User: What surface of the target does the binder cover?

Reply: A mostly helical patch of adenylate kinase isoenzyme 6 homolog, with hydrophobic side chains amid charged ones. All structures and binding outcomes here are predictions, with no measured affinities behind them.

User: The target sequence is: MSTVGSRQKPNILITGSPGVGKSSVAQKVADALNFTLINVSQVAIENEFVESYDEGVDSFNIDEDRLLDYLETGLGSDDGGIIVEYHACELFPERWFDIVIILRCDNTVLFDRLAGRGYSEQKIKENVECEIFGTVSEEAHESYPKAAIHELSNNNEAELEANIENIVNFVKQNY

The starting binder is: SKYSEELVRKVLKAFKKWYKMMKGKEIDYEEAIEFIAEELGLEPEEVEDVIESDADLKDKVYFLFFLAKKFGNQ

The two are predicted to dock like this:
């Protein structure tokens, strides 16, 4: 349901654990709707928003304040028509997104995808545990109580194609 | 299914709590069952039956033990 004063075009967050297929879905939906796509991980790397290395989790910390300031001009606007893809969701202001898509996938599928990316054993384990426990889903529902939230399985090409069609149709029917 | 979706979610949530408490420690399936049973006010046999009766829950629980044994939570 659109809120009072909603954008003519929605802003969409596509989130989910690393490896669930966010980039494929996000790119194809952006193309179909002629929306601007923002890959947050790519933005953070390209603009050097990386703060430090956390040895305990084998990951870099992101300077969230700089990232959010950078993104505010577009996402804070009433224009809409922006798709954001990122593996987290709690950092973003609730007001930025009208639609939140949570991509999920089965344990074995995710394990194989992450292994194919060359992730360390610890990083594979942590990401699969996160997906099994539904951490991103829990955070999305807590962070976006007013948004239209959709959880979608993305295990194979058929589900990918159906997910793209479902998202595009939802936008066209409601915006 | 034999058990409600709400009960299945409660079992997984209790298992998640136990699993996080055991980070860096040796994990044991029967200890997990006992913890979940106590947390939810169920008999251990009931908890095992919930896990074995729901294919998705069973897969998640067993895959977490697989990961722990393979990568060193064991």
């Amino acid at each position: 349901m659109s809120t009072v004063g909603s954008r003519q075009k929605p802003n969409i967050l596509i989130t989910g654990s690393p490896g669930v297929g966010k980039s494929s879905v996000a790119q194809k939906v952006a193309d179909a709707l002629n929306f601007t796509l923002i890959n947050v991980s790519q933005v953070a790397i390209e603009n050097e928003f990386v703060e430090s290395y956390d040895e305990g989790v084998d990951s870099f910390n992101i300077d969230e304040d700089r990232l959010l300031d950078y993104l505010e001009t577009g996402l804070g606007s009433d224009d809409g028509g922006i798709i954001v893809e990122y593996h987290a969701c709690e950092l973003f202001p609730e007001r930025w997104f009208d639609i939140v898509i949570i991509l999920r996938c089965d344990n074995t599928v995710l394990f194989d995808r992450l292994a194919g990316r060359g992730y360390s054993e610890q990083k594979i384990k942590e990401n699969v545990e996160c997906e099994i426990f539904g951490t991103v889903s829990e955070e999305a529902h807590e962070s976006y109580p007013k948004a239209a939230i959709h959880e979608l399985s993305n295990n194979n090409e058929a589900e990918l194609e159906a997910n793209i069609e479902n998202i595009v149709n939802f936008v066209k029917q409601n915006y | 299914s034999k058990y409600s979706e709400e009960l299945v979610r409660k079992v997984l949530k209790a298992f998640k709590k136990w699993y996080k408490m055991m980070k860096g420690k040796e994990i044991d399936y029967e200890e997990a069952i006992e913890f979940i049973a106590e947390e939810l006010g169920l008999e251990p046999e009931e908890v095992e039956d919930v896990i074995e009766s729901d294919a998705d829950l069973k897969d998640k629980v067993y895959f977490l033990f697989f990961l722990a044994k393979k990568f060193g939570n064991q």

Each trial is compared with the parent, the best design so far. Binder Lys16, in helix 1, lies against target Phe133 and forms a salt bridge with Glu138. Is predicted binding enhanced by Lys16→Arg?

Reply: Yes, enhanced, and this becomes the parent. Arginine keeps both contacts; its broad, charged tip may engage the glutamate more readily.

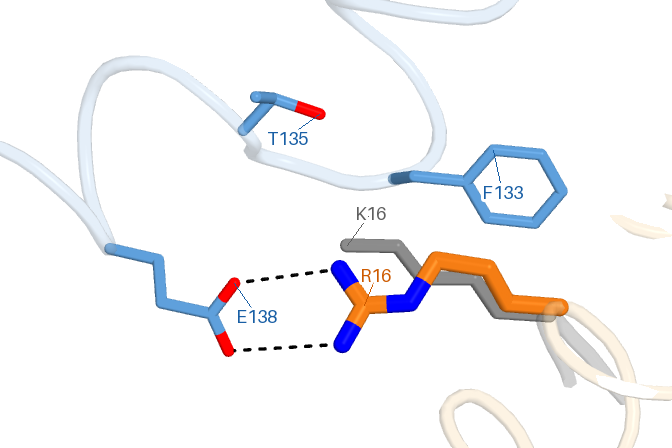
Lys16→Arg near target Phe133 and Glu138, with the old side chain gray, the new orange and target residues blue. Only one of the repeated predictions is pictured each time, with dashes for its possible hydrogen bonds; the text counts only contacts that most of the models share.

User: Binder Phe63, in helix 4, contacts target Asn107, Thr108, Phe111, Val128 and Ile132. In the model, does Phe63→Leu tighten or loosen the complex?

Reply: It loosens it greatly. Leucine reaches only Asn107 and Ile132, and binder Phe66 and Lys70 lose target Phe111. Despite a new hydrogen bond from binder Arg16 to target Thr135, the smaller side chain apparently leaves too much uncovered.

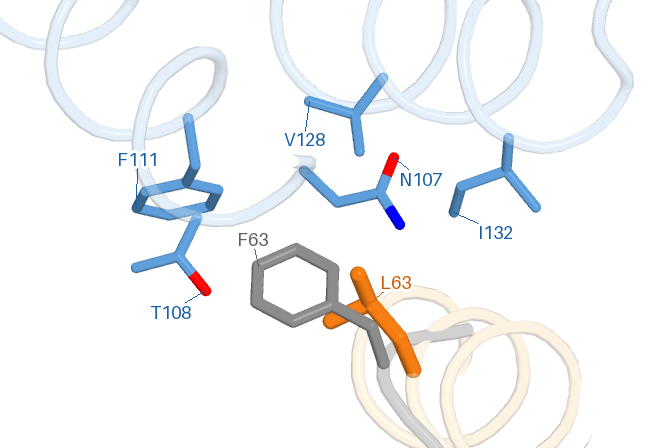
Phe63→Leu among target Asn107, Phe111, Val128 and Ile132.

User: Binder Leu12, in helix 1, rests on target Phe133. Does Leu12→Asn retain less predicted affinity than the parent?

Reply: Yes, far less. Asparagine makes no lasting contact, and binder Phe15 also leaves Phe133. A short polar group probably covers that ring poorly.

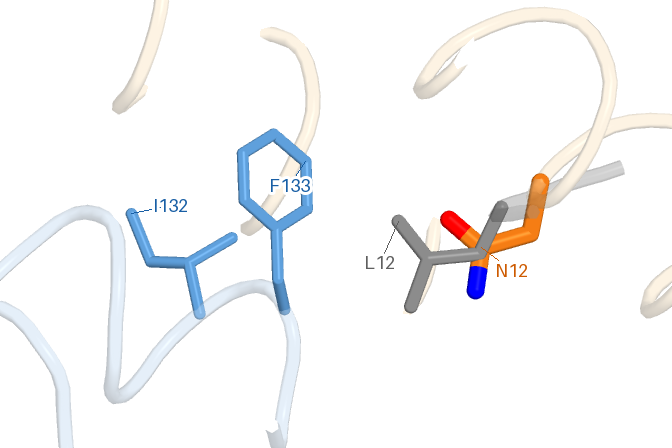
Leu12→Asn near target Ile132 and Phe133.

User: Binder Phe71, in helix 4, touches target Phe111, Glu121, Ile124 and Lys125. Is predicted binding enhanced by Phe63→Ile/Phe71→Glu, which replaces both rings?

Reply: No, greatly diminished. The binder's placement is too uncertain to read contacts. Lost aromatic packing is a plausible cause, but the mutations cannot be separated.

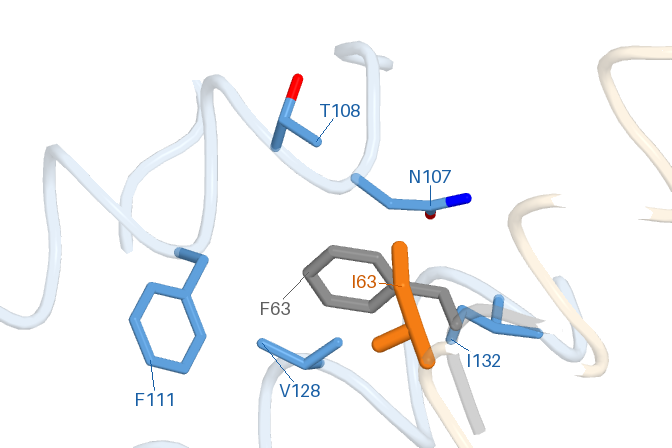
Phe63→Ile with target Asn107, Phe111, Val128 and Ile132.

User: Does Arg16→Lys/Phe71→His, altering the binder's salt bridge residue and that same Phe71, tighten or loosen the modelled complex?

Reply: It loosens it. Lysine keeps target Phe133 and Glu138, but histidine finds no stable partner, and binder Phe15 and Lys70 lose their contacts. Lysine already fared worse than arginine, so histidine's share is unclear.

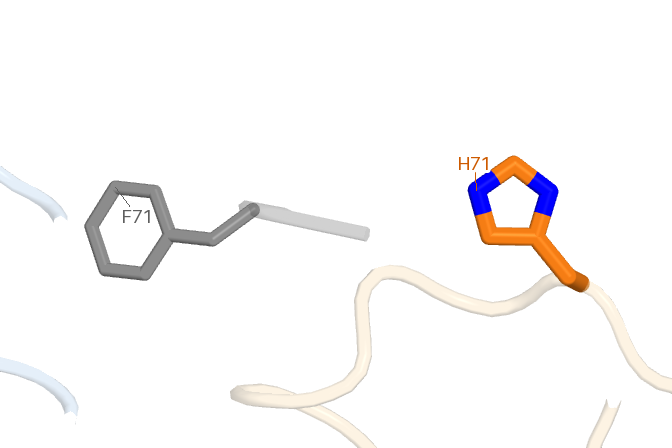
Phe71→His, with the old binder overlaid on the new pose and no target residue close enough to draw.

User: Does Phe63→Asn, replacing the ring beside target Phe111 and Val128, retain less predicted affinity?

Reply: Yes, much less. Asparagine only grazes target Asn107 and Ile132, while binder Phe15 and Phe66 lose contact. It seems too small and polar for this site.

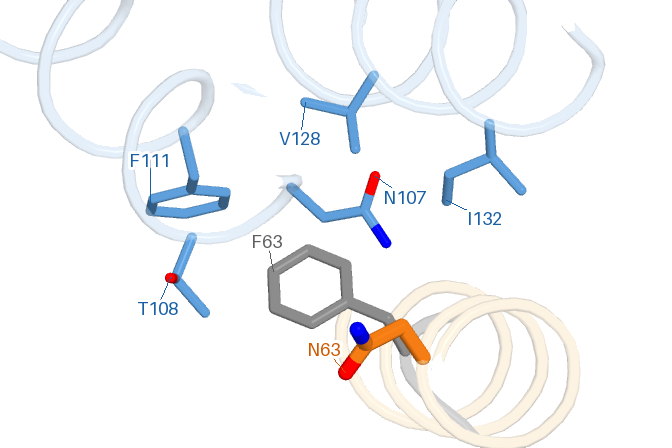
Phe63→Asn among target Asn107, Phe111, Val128 and Ile132.

User: Binder Leu64, in helix 4, meets target Glu129, Ile132 and Phe133. Is predicted binding enhanced by Leu64→Asn?

Reply: No, sharply diminished. Asparagine loses Glu129 but still touches Ile132 and Phe133. Burying an amide against these nonpolar groups likely costs it hydrogen bonds with water.

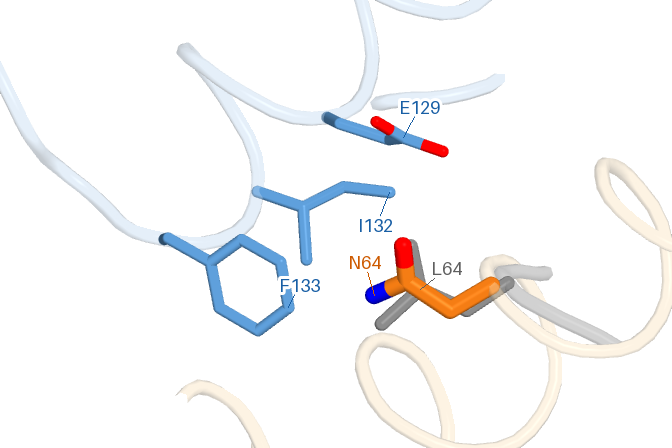
Leu64→Asn beside target Glu129, Ile132 and Phe133.

User: Binder Leu67, in helix 4, contacts target Phe111 and Val128, while loop residue Asn73 hydrogen-bonds to target Lys125. Does Leu67→Ile/Asn73→Phe tighten or loosen the modelled complex?

Reply: It loosens it. Isoleucine keeps both partners, but phenylalanine merely brushes Lys125. Binder Phe63 loses target Ile132, and Phe66 loses Phe111. Either the missing hydrogen bond or isoleucine's different branching could be responsible.

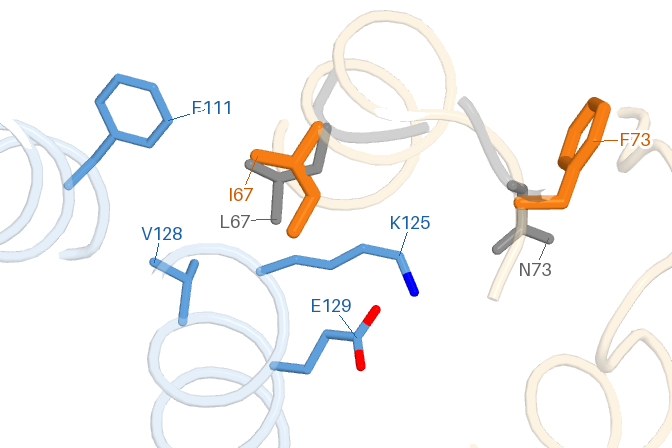
Leu67→Ile/Asn73→Phe with target Phe111, Lys125, Val128 and Glu129.

User: Binder Arg16 touches target Phe133 and Glu138. Does Arg16→Tyr retain less predicted affinity?

Reply: Yes, less. Tyrosine keeps Phe133 but cannot form the salt bridge, suggesting that positive charge matters here.

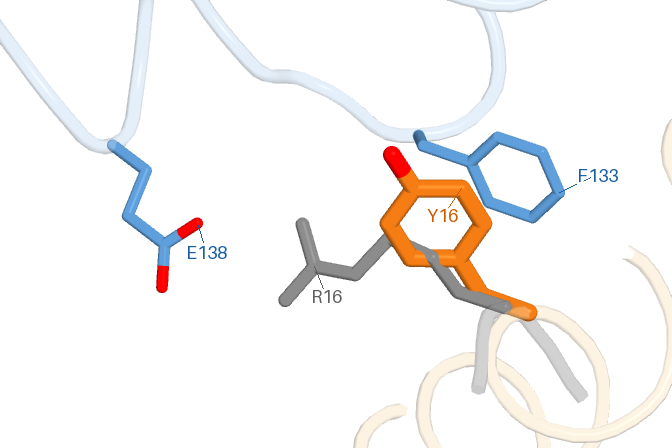
Arg16→Tyr near target Phe133 and Glu138.

User: Binder Asp59, in helix 4, hydrogen-bonds to target Asn107, and Leu12 leans on target Phe133. Is predicted binding enhanced by Leu12→Thr/Asp59→Asn?

Reply: No, greatly diminished. Threonine loses Phe133 and asparagine hardly reaches Asn107, although binder Arg16 gains a hydrogen bond to the Phe133 backbone. The loss at position 12 echoes Leu12→Asn, but either mutation could contribute.

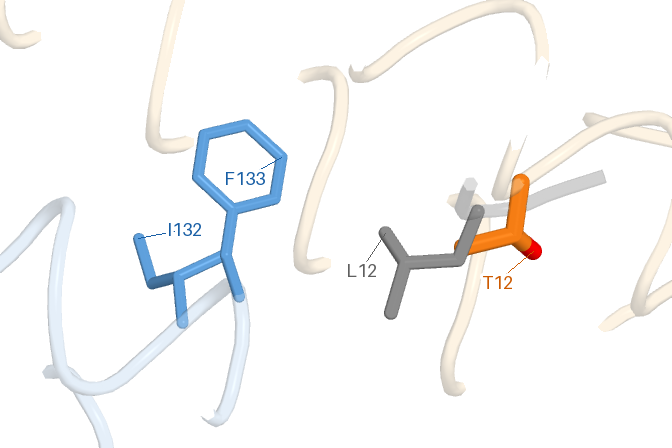
Leu12→Thr near target Ile132 and Phe133.

User: Binder Phe63 spans the patch from target Asn107 to Ile132. Does Phe63→Gln tighten or loosen the modelled complex?

Reply: It loosens it greatly. Glutamine hydrogen-bonds to Asn107 but gives up the ring's packing, and binder Phe66 and Leu67 lose target Phe111. One polar bond seems a poor substitute.

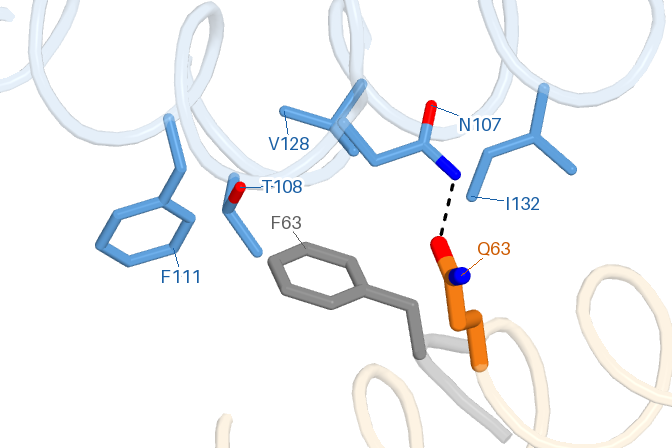
Phe63→Gln among target Asn107, Phe111, Val128 and Ile132.

User: Does Phe63→Val, a nonpolar replacement at that same site, retain less predicted affinity?

Reply: Yes, far less. Valine touches only target Ile132, and binder Phe15, Phe66 and Lys70 lose contacts. Together with leucine, this suggests that the site needs size and shape as well as hydrophobicity.

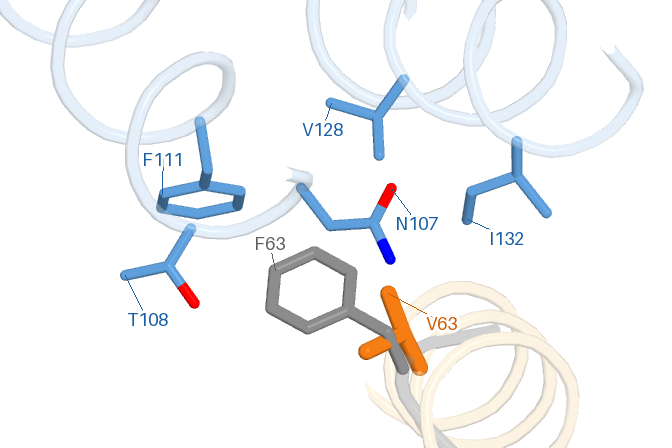
Phe63→Val among target Asn107, Phe111, Val128 and Ile132.

User: Is predicted binding enhanced by Leu64→Ala, which trims the side chain meeting target Glu129, Ile132 and Phe133?

Reply: No, essentially unaltered, so the parent stays. Alanine just skims Ile132. Leucine's bulk appears dispensable, which points to polarity as the trouble with asparagine here.

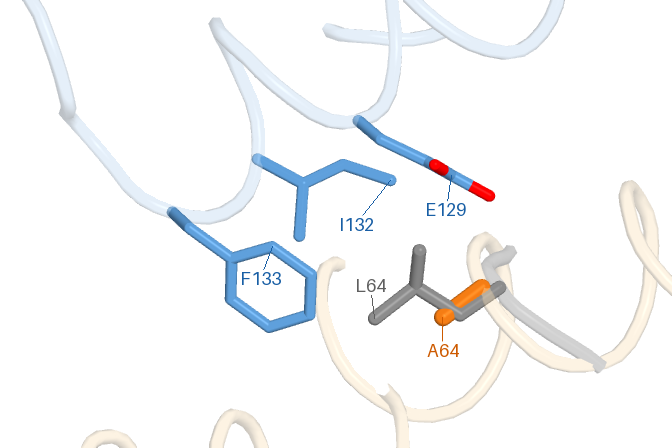
Leu64→Ala beside target Glu129, Ile132 and Phe133.

User: Does Asp59→Ser, at the binder's hydrogen bond to target Asn107, tighten or loosen the modelled complex?

Reply: It tightens the complex and is carried forward. Serine keeps the bond. Shedding negative charge near target Asp106 may help, though the contacts themselves do not explain the gain.

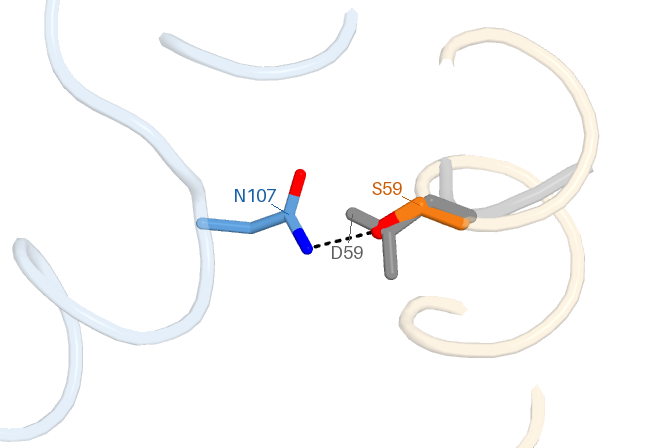
Asp59→Ser beside target Asn107.

User: Does Leu12→Tyr, replacing the leucine against target Phe133, retain less predicted affinity than this new parent?

Reply: Yes, less. Tyrosine hydrogen-bonds to the backbone of target Ile132 instead of packing against Phe133. Binder Lys20 gains contact with Phe133 while Phe15 loses it. Leucine's compact, nonpolar shape probably fits better.

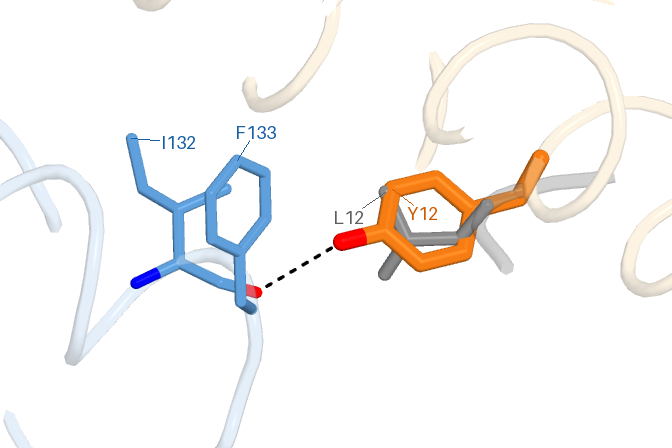
Leu12→Tyr near target Ile132 and Phe133.

User: Binder Phe71 now contacts target Phe111, Glu121 and Lys125. Is predicted binding enhanced by Phe71→Tyr?

Reply: No, about the same, and phenylalanine stays. Tyrosine keeps all three contacts, so the shared ring probably does the work.

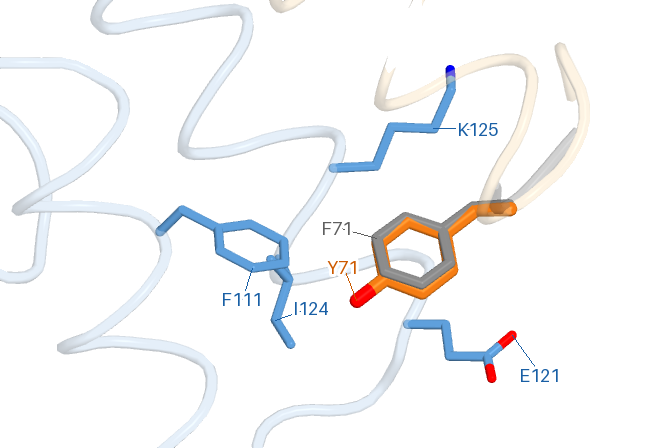
Phe71→Tyr with target Phe111, Glu121, Ile124 and Lys125.

User: Binder Phe15, in helix 1, touches target Phe133, whereas loop residue Ile27 has no regular target contact. Does Phe15→Met/Ile27→Leu tighten or loosen the modelled complex?

Reply: It tightens it, and both mutations join the parent. Methionine only brushes Phe133, and leucine remains off the interface. Binder Phe71 gains target Ile124, while Leu64 loses Glu129. The helices may settle differently, but the contacts offer no clear explanation, and neither mutation can take sole credit.

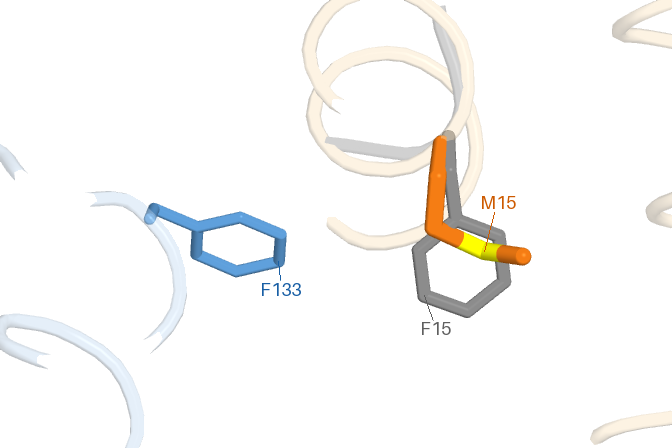
Phe15→Met beside target Phe133.

User: Binder Gly72, in the loop after helix 4, grazes target Lys125. Does Gly72→Phe retain less predicted affinity?

Reply: Yes, less. The added ring finds no steady partner, and binder Phe71 loses target Ile124. Glycine may allow a backbone turn that positions its neighbor.

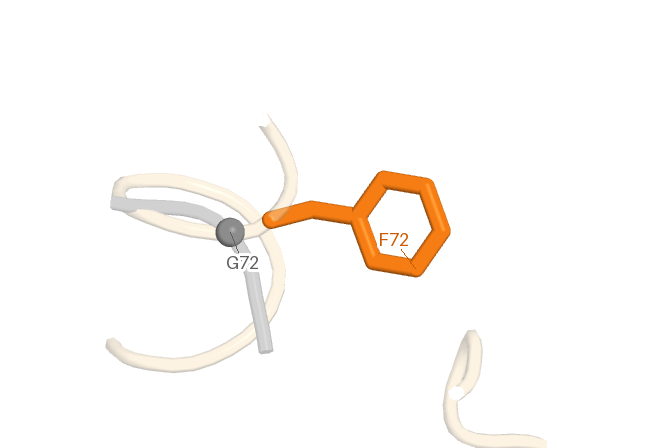
Gly72→Phe, with no target residue close enough to draw.

User: Which design is best overall?

Reply: The one carrying Phe15→Met/Lys16→Arg/Ile27→Leu/Asp59→Ser. It has a confidently modelled interface and is predicted to bind far better than the start.

Its sequence is: SKYSEELVRKVLKAMRKWYKMMKGKELDYEEAIEFIAEELGLEPEEVEDVIESDADLKSKVYFLFFLAKKFGNQ

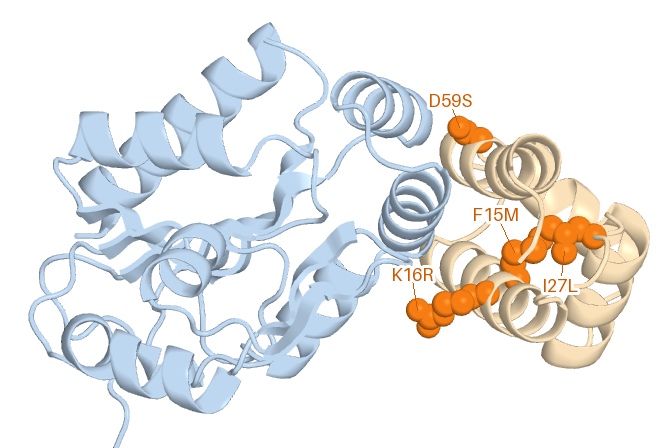
The final complex, target pale blue and binder pale orange, with side chains that differ from the start as orange spheres.

User: What does this target want from a binder?

Reply: The predictions favor hydrophobic cover for target Phe111, Val128, Ile132 and Phe133. On binder helix 4, that means phenylalanine at 63, phenylalanine or tyrosine at 71, and leucine or alanine at 64, with Leu67 adding packing. On helix 1, they favor leucine at 12 against Phe133 and arginine at 16 facing Glu138. Binder Tyr19 also contacts Phe133 and hydrogen-bonds to target Glu129, though no trial varies it. At position 59, serine is the preferred partner for target Asn107.

They disfavor smaller side chains at 63, polar ones at 12 or 64, losing the charge at 16, and a bulky ring in place of Gly72. In these models, a new hydrogen bond does not make up for lost hydrophobic packing.